The antibody in this study covers a mixed patch of a DUF4286 domain-containing protein from Psychroflexus: a helix rich in charged and polar side chains, the loop that follows it, and the neighboring strands. Every structure here is a prediction, and every binding outcome is inferred from those structures, not measured.

Target sequence: MLIYNMTMNVDESIHLKWKQWLDESYIPSMLNTKKFSKALITQVMVNEEMGGITYSIQFTAPTESHLEAFQQVHKPKVESKFQQFKGKVVFFSSVLKVVSEH

Starting heavy and light variable domains: VH: QVQLLESGGKLVKPGGSLRLSCAASGFTFSNYAMIWIRQAPGKGLEWISYISSDSDQIIYADSLMGRFTISRDNAKNSLYLQMNSLRTEDTAVYYCARDGRLDIPGGGFTFTIDHWGQGTLVTVSS VL: DIVMTQSPLSLPVTPGEPASISCRSSQSLVARDGINYLEWYLQKPGQSPQLLIYLVSNRYSGVPDRFSGSGSGTDFTLKISRVEAEDAGVYYCMQSLELPETFGGGTKVEIK

The predicted pose of the binder on its target:
């Protein structure tokens, strides 16, 4: 089980527009790929040095094959929609492997 | 290999209309935003319009005053520019351009114009 | 719109010598990520523009290492360490921070 994590640092001036886009466009687009079983949206509570508001959006991929298919087939199109936020939202992604849960 | 080929440029009288086309090949067209840029003879480059990969965001240069319409057909790998109420100052070579994804050394990515077509000449003259 | 200003307008250069082109923006091109959103393009005679440098200093694929970019904020420079005959053409800077993306007026490099 893998997690595709997208970290977004969002400028305060565009936060409302970005949040609407996140909820109405980005999250549905990711889930509609059928490569992720859920999305968890969290806010990082300490972000004083960079300013803005930082979110971690974690998508659970059931298998490595699901994540690979996402990266090959769907990722380019989803990322093309980030252009509208260039300069005001900073995007970082990482792939995490679930090692354990207690 | 990315290829962009514009067509439809010709001589048109002032007040006339013209539709430009751009045929894309060598990449998945539906994954990329596209841009029209023009260059008047002997002059610099002017950005004129942008369309997102699924057409949900369309932006025009203010100087066009609503006379031009950008569109795309992803099934045909084609970008279009409908030009109405043409003026002599619209005389230019019109370029089709791709808004490409480029990796940033150290992580992340950005978008900028990474590929241009060869252009098509539009002449607006009496 | 962000206004981009280039100098010089024309730059005659002897083959093998360096060339330097200046670009200035009407406002800072630094985004909140600390990155300056500035590109350089070359339009060779009779050709369409081609990407040389993105984000100030990153050479696009296939661009020779004699091309380098530098600068920050509102002031940017493209340098050619040893000009070759094939470097002739018009160089444009472009800001990619916001739409509409805007270009400088161009610098014509002529080989003498």
């Amino acid at each position: 089980m893998l997690i595709y994590n997208m970290t977004m640092n969002v400028d305060e001036s565009i936060h409302l527009k970005w949040k609407q886009w996140l909820d109405e466009s980005y999250i549905p687009s990711m889930l509609n790929t059928k490569k992720f079983s859920k999305a968890l949206i969290t806010q990082v509570m300490v972000n004083e040095e960079m300013g803005g508001i930082t979110y971690s959006i974690q998508f659970t991929a059931p298998t490595e094959s699901h994540l690979e298919a996402f990266q090959q087939v769907h990722k380019p199109k989803v990322e093309s929609k980030f252009q509208q936020f260039k300069g005001k939202v900073v995007f970082f992604s990482s792939v995490l492997k679930v090692v354990s849960e207690h | 290999q990315v290829q962009l080929l514009e067509s439809g440029g010709k001589l048109v009288k002032p007040g006339g209309s013209l539709r430009l086309s751009c045929a894309a090949s060598g990449f998945t067209f539906s994954n990329y935003a596209m841009i029209w840029i023009r260059q008047a003879p002997g002059k610099g480059l002017e950005w004129i319009s942008y369309i997102s990969s699924d057409s949900d965001q369309i932006i025009y240069a203010d100087s066009l005053m609503g006379r031009f319409t950008i569109s795309r057909d992803n099934a045909k790998n084609s970008l279009y520019l409908q030009m109405n109420s043409l003026r002599t100052e619209d005389t230019a070579v019109y370029y089709c351009a791709r808004d490409g994804r480029l990796d940033i050394p150290g992580g992340g990515f950005t978008f900028t114009i990474d590929h241009w077509g060869q252009g098509t000449l539009v002449t607006v003259s009496s | 719109d962000i206004v981009m200003t280039q100098s010089p307008l024309s730059l005659p250069v002897t083959p093998g010598e360096p060339a330097s082109i200046s670009c200035r923006s009407s406002q800072s091109l630094v985004a909140r990520d600390g990155i300056n959103y500035l590109e350089w393009y070359l339009q060779k005679p009779g050709q369409s523009p081609q990407l040389l440098i993105y984000l100030v200093s990153n050479r696009y694929s296939g661009v020779p290492d004699r091309f380098s970019g530098s600068g920050s904020g509102t002031d940017f420079t493209l340098k050619i360490s040893r000009v070759e005959a094939e470097d002739a053409g018009v160089y444009y800077c472009m800001q990619s921070l916001e739409l509409p993306e805007t270009f400088g007026g161009g610098t014509k490099v002529e080989i003498k």

Numbering runs sequentially along each chain, with no antibody numbering scheme. Binder residues are marked heavy or light, and all others belong to the target. Each variant is compared with the reference, the best design so far, beginning with the starting antibody.

Problem: Does heavy S30L bring about stronger predicted binding than the reference has?

Solution: No, the two come out about level, and the reference stays. This CDR-H1 position only grazes K77 on the helix, whether it holds serine or leucine, so the extra hydrophobic bulk seems to have little to work with.

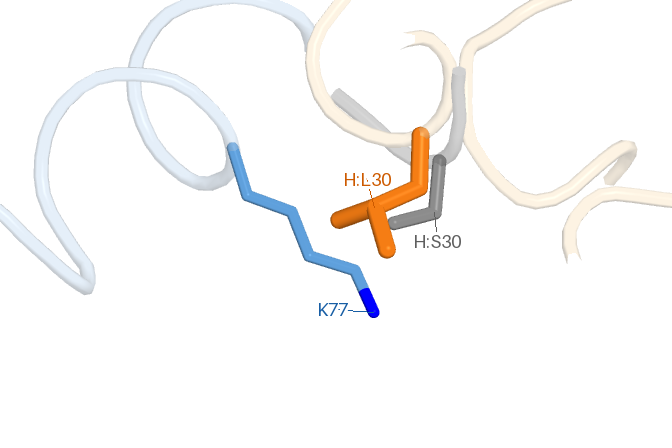
Heavy S30L beside target K77, with the old side chain in gray, the new one in orange and the target in blue. Dashes in these pictures mark polar contacts in a single prediction; a bond that most other predictions lack is treated as absent in the text.

Problem: Heavy F109H, heavy F111L and light R32K: keep or toss, binding-wise?

Solution: Toss; predicted binding is far worse, and no reliable pose emerges. In the reference, the two CDR-H3 phenylalanines lie against the helix, while light R32 in CDR-L1 forms a salt bridge with D11 and hydrogen bonds to N9 and the M50 and G51 backbone. Three well-connected residues change at once, so none can be singled out.

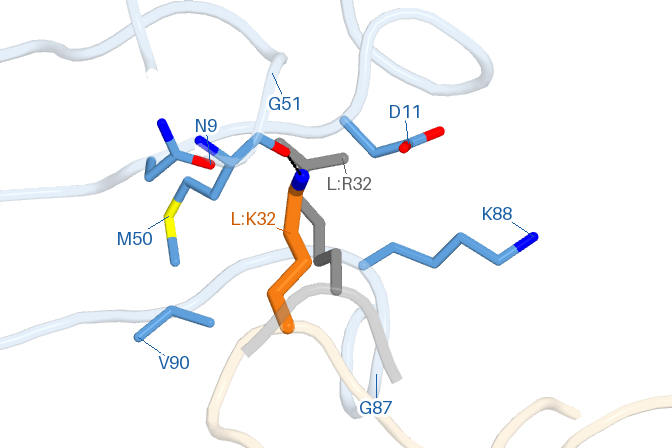
Light R32K, with target residues including N9, D11, M50 and G51.

Problem: How does light A31G affect the computed thermodynamic favorability of binding?

Solution: It goes up, and this variant becomes the reference. The alanine rests on G87 in the target loop, which glycine hardly reaches. Across the interface, heavy N31, A33 and Y50 gain hydrogen bonds to S80, Q83 and Q84, respectively, while some light-chain contacts with K86 disappear. Removing the methyl group may let the antibody settle differently against the helix.

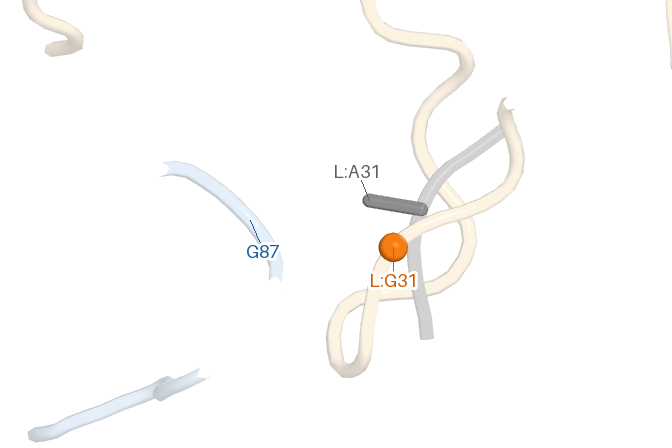
Light A31G next to target G87.

Problem: I need a binder at least as good as the reference. Does heavy R101S clear that bar?

Solution: No, its predicted binding falls short. The CDR-H3 arginine forms a salt bridge with E79, and serine replaces it with a hydrogen bond. Heavy A33 and Y50 also lose their new hydrogen bonds. In this setting, a small neutral donor apparently cannot make up for the charge pair.

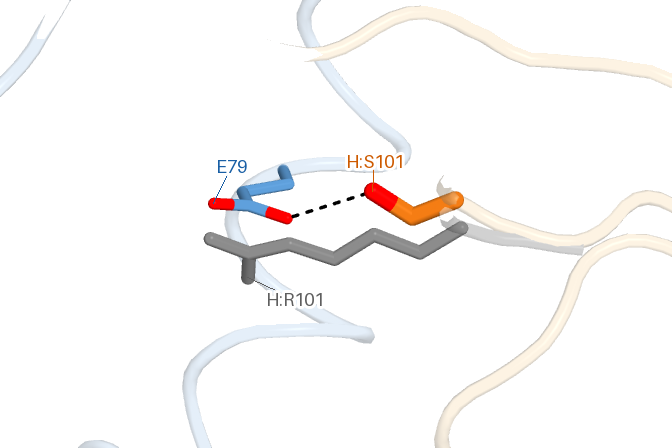
Heavy R101S near target E79, with the old binder overlaid on the new pose.

Problem: Do heavy R101F and light R32N together strengthen predicted binding?

Solution: No, it weakens sharply, and the complex cannot be modelled with confidence. The mutations remove the salt bridges to both E79 and D11. Losing charged partners on two separate parts of the target is a plausible cause, though their shares are unknown.

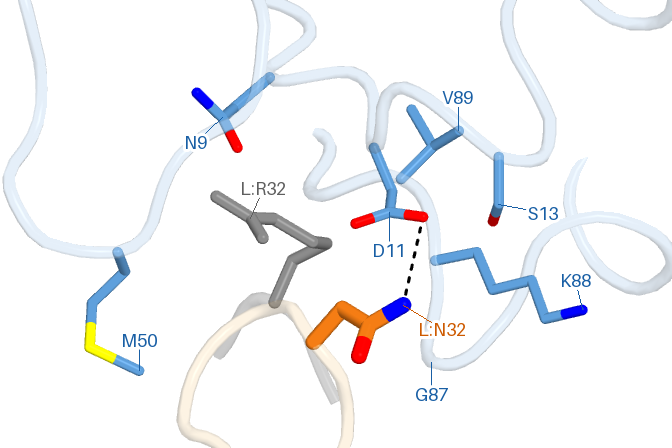
Light R32N, with target residues including N9, D11, G87 and K88.

Problem: Keep or toss heavy S53T with light G31L?

Solution: Either, since predicted binding hardly changes; the reference stays. Threonine in CDR-H2 preserves the hydrogen bond to S80 and adds packing on K77 and S80, while leucine reaches G87 and V90. But the pose shifts, and heavy N31 and A33 lose hydrogen bonds to the helix. The gains and losses appear to cancel.

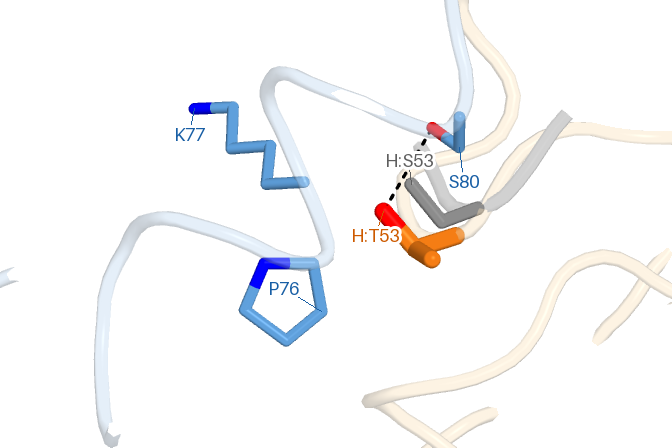
Heavy S53T near target P76, K77 and S80, with the old binder overlaid on the new pose.

Problem: What do heavy F111L and light R32Y do to the computed favorability of binding?

Solution: It rises greatly, making this the new reference. Light Y32 gives up the arginine's salt bridge but keeps a hydrogen bond to N9 and lies across N9, V10, D11, K88 and V90. Tyrosine suits such a mixed surface, offering a flat ring for packing and a hydroxyl for polar partners.

Heavy L111 retains the backbone hydrogen bond to K86 and extends its packing from Q83 to S80 and F82. Heavy D99 also gains a hydrogen bond to Q83. The credit belongs to the pair, and since heavy F111L appeared in an earlier, much weaker variant, its company evidently matters.

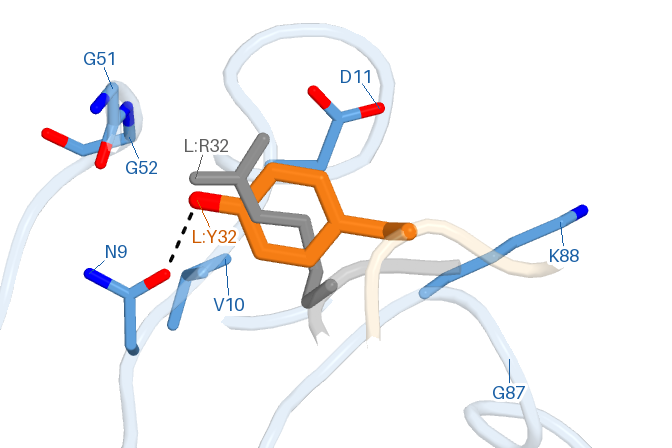
Light R32Y, with target residues including N9, V10, D11 and K88.

Problem: Is the variant with heavy S30N and heavy Y50H at least as good as the reference?

Solution: No, it is predicted to bind less well. Heavy position 30 still just brushes K77, and histidine in CDR-H2 sits against Q83 as tyrosine does. The smaller ring may fit less snugly, but the contacts offer no clear explanation.

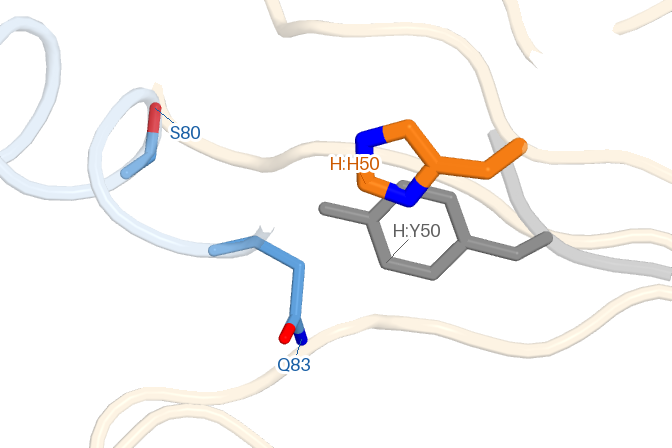
Heavy Y50H beside target S80 and Q83.

Problem: Do heavy N31S, heavy F109Y and light D33F yield stronger predicted binding?

Solution: No, it is much weaker. Light F33 spreads over N9 to D11 and K88 to V90, far more surface than the aspartate touches. Meanwhile, heavy position 109 loses F82, heavy position 31 loses its hydrogen bond to S80, and heavy D99 loses its bond to Q83. Whichever mutation is responsible, broader contact at one spot does not guarantee a better design.

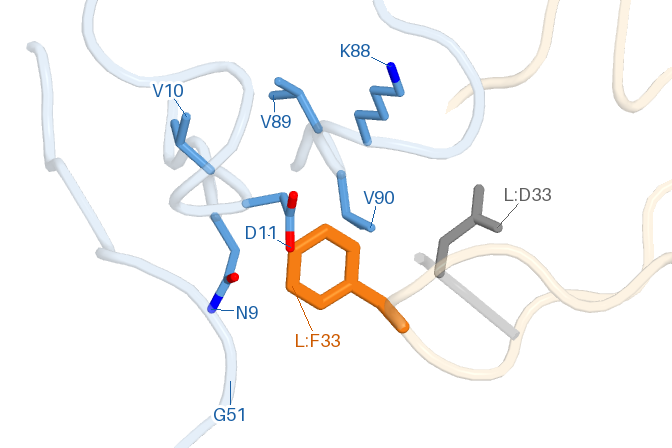
Light D33F, with target residues including N9, D11, K88 and V90.

Problem: Heavy R101S, applied to the current reference: keep or toss?

Solution: Toss; predicted binding worsens greatly. This time the serine finds no lasting contact to replace the E79 salt bridge, and the pose shifts. That suggests the arginine helps hold this version of the antibody in place.

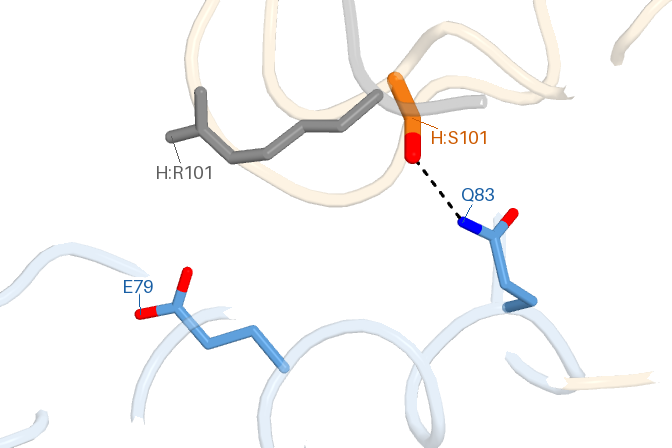
Heavy R101S with target E79 and Q83.

Problem: How is the computed favorability of binding affected by heavy T110V?

Solution: It goes down. Both side chains make only glancing contact with K86, so the interface does not explain the drop. Swapping a hydroxyl for a methyl might disturb the CDR-H3 loop itself.

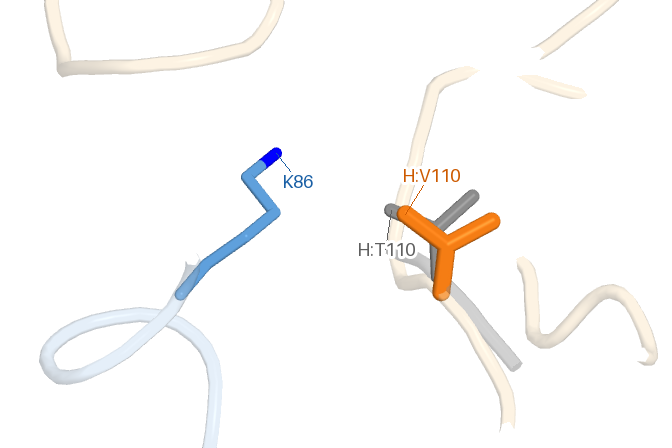
Heavy T110V near target K86.

Problem: I need to match or beat the reference. Does combining heavy D99E, R101S and G108S do it?

Solution: Yes, it surpasses the reference in predicted binding and takes its place. Heavy S108 packs against F91 and F92 and hydrogen bonds to the F91 backbone, where glycine has no steady contact. Heavy S101 both packs on E79 and hydrogen bonds to it, although heavy E99 loses the bond to Q83. Heavy D54 gains a salt bridge with K77.

Heavy R101S alone lowers predicted binding in both earlier settings, so its partners seem to change the balance. The new hold on the strand is a likely reason, but no variant isolates it.

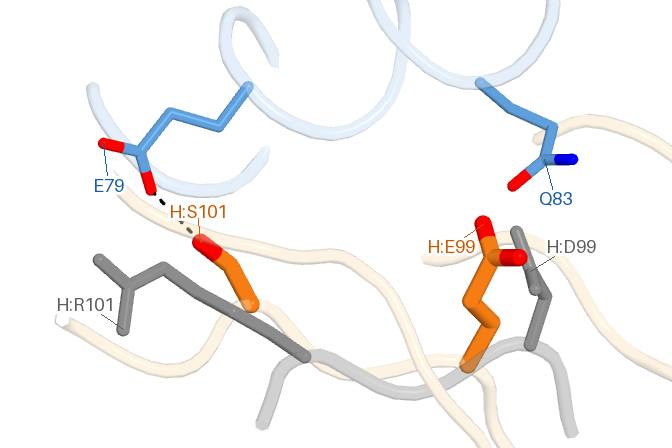
Heavy R101S and D99E with target E79 and Q83.

Problem: Does heavy F109M bind more strongly than the reference in the model?

Solution: No, binding is expected to weaken. Phenylalanine touches E79 and F82 on the helix as well as F91 on the strand. Methionine keeps the helix contacts but misses F91, and heavy S108 stops packing there too. A broad, rigid ring probably spans this partly aromatic site better than a flexible chain.

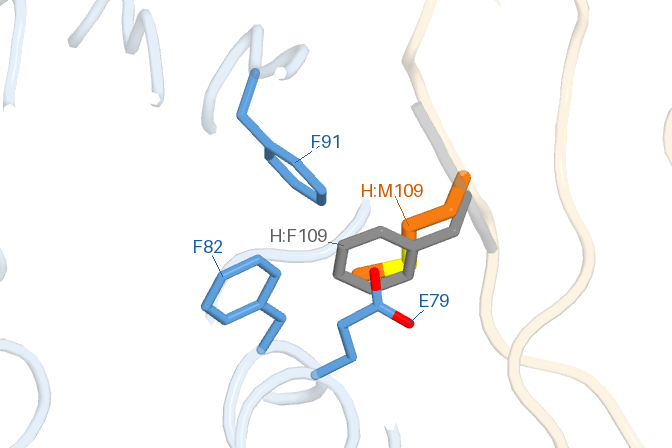
Heavy F109M among target E79, F82 and F91.

Problem: Heavy Y32R with heavy F109L: keep or toss?

Solution: Toss; predicted binding is far poorer, with no trustworthy pose. The variant removes the CDR-H1 ring resting on P76 and the ring spanning F82 and F91. It also puts a positive charge near a lysine-rich helix. Any of these could contribute.

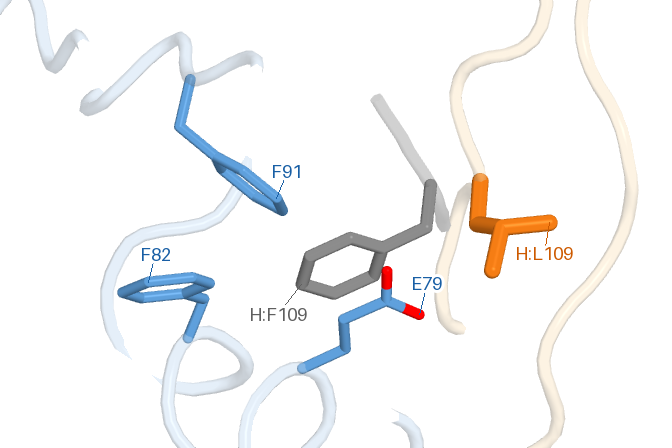
Heavy F109L with target E79, F82 and F91.

Problem: What happens to the computed favorability of binding with heavy N31S alone?

Solution: It is essentially unaffected, so the reference stays. Asparagine lies against K77, and serine touches both K77 and P76. Either small polar residue seems acceptable here.

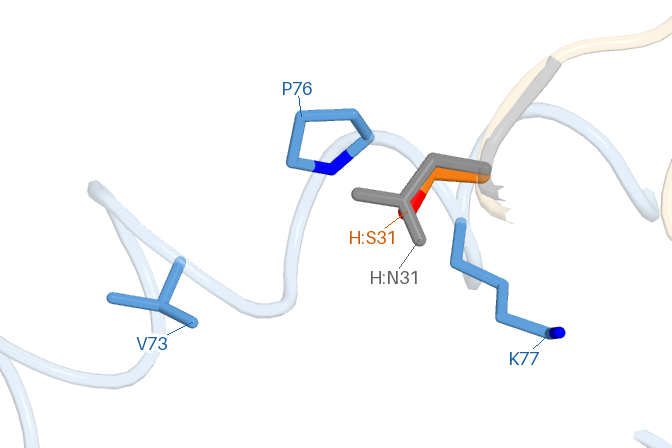
Heavy N31S near target V73, P76 and K77.

The best design overall carries light A31G and R32Y with heavy D99E, R101S, G108S and F111L. Its interface is modelled with confidence, and it is predicted to bind far better than the starting antibody.

Final sequences: VH: QVQLLESGGKLVKPGGSLRLSCAASGFTFSNYAMIWIRQAPGKGLEWISYISSDSDQIIYADSLMGRFTISRDNAKNSLYLQMNSLRTEDTAVYYCAREGSLDIPGGSFTLTIDHWGQGTLVTVSS VL: DIVMTQSPLSLPVTPGEPASISCRSSQSLVGYDGINYLEWYLQKPGQSPQLLIYLVSNRYSGVPDRFSGSGSGTDFTLKISRVEAEDAGVYYCMQSLELPETFGGGTKVEIK

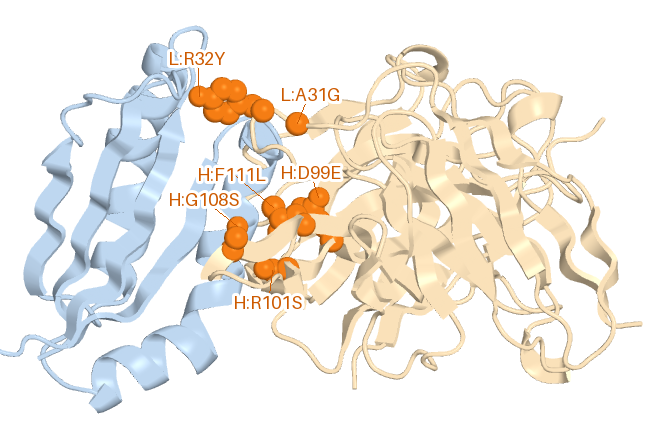
The final complex, with the target in pale blue, the binder in pale orange and the mutated side chains as orange spheres.

For this target, the predictions favor a binder that grips helix and strands together. Phenylalanine at heavy 109 links F82 and F91, with serine at heavy 108 bonding to the strand backbone. Leucine at heavy 111 fits the helix, paired with tyrosine at light 32 on the surface around N9 and V90 and a small glycine at light 31. Polar partners complete the interface: heavy S53 for S80, acidic heavy D54 for K77 and K81, and acidic light E101 for K86. Facing E79, heavy 101 does best as arginine unless serine comes with heavy E99 and S108.

The predictions argue against replacing heavy F109, since every variant that does so fares worse, and against valine at heavy 110 or removing both arginine salt bridges at once. Leucine at heavy 30 and serine at heavy 31 offer no expected gain.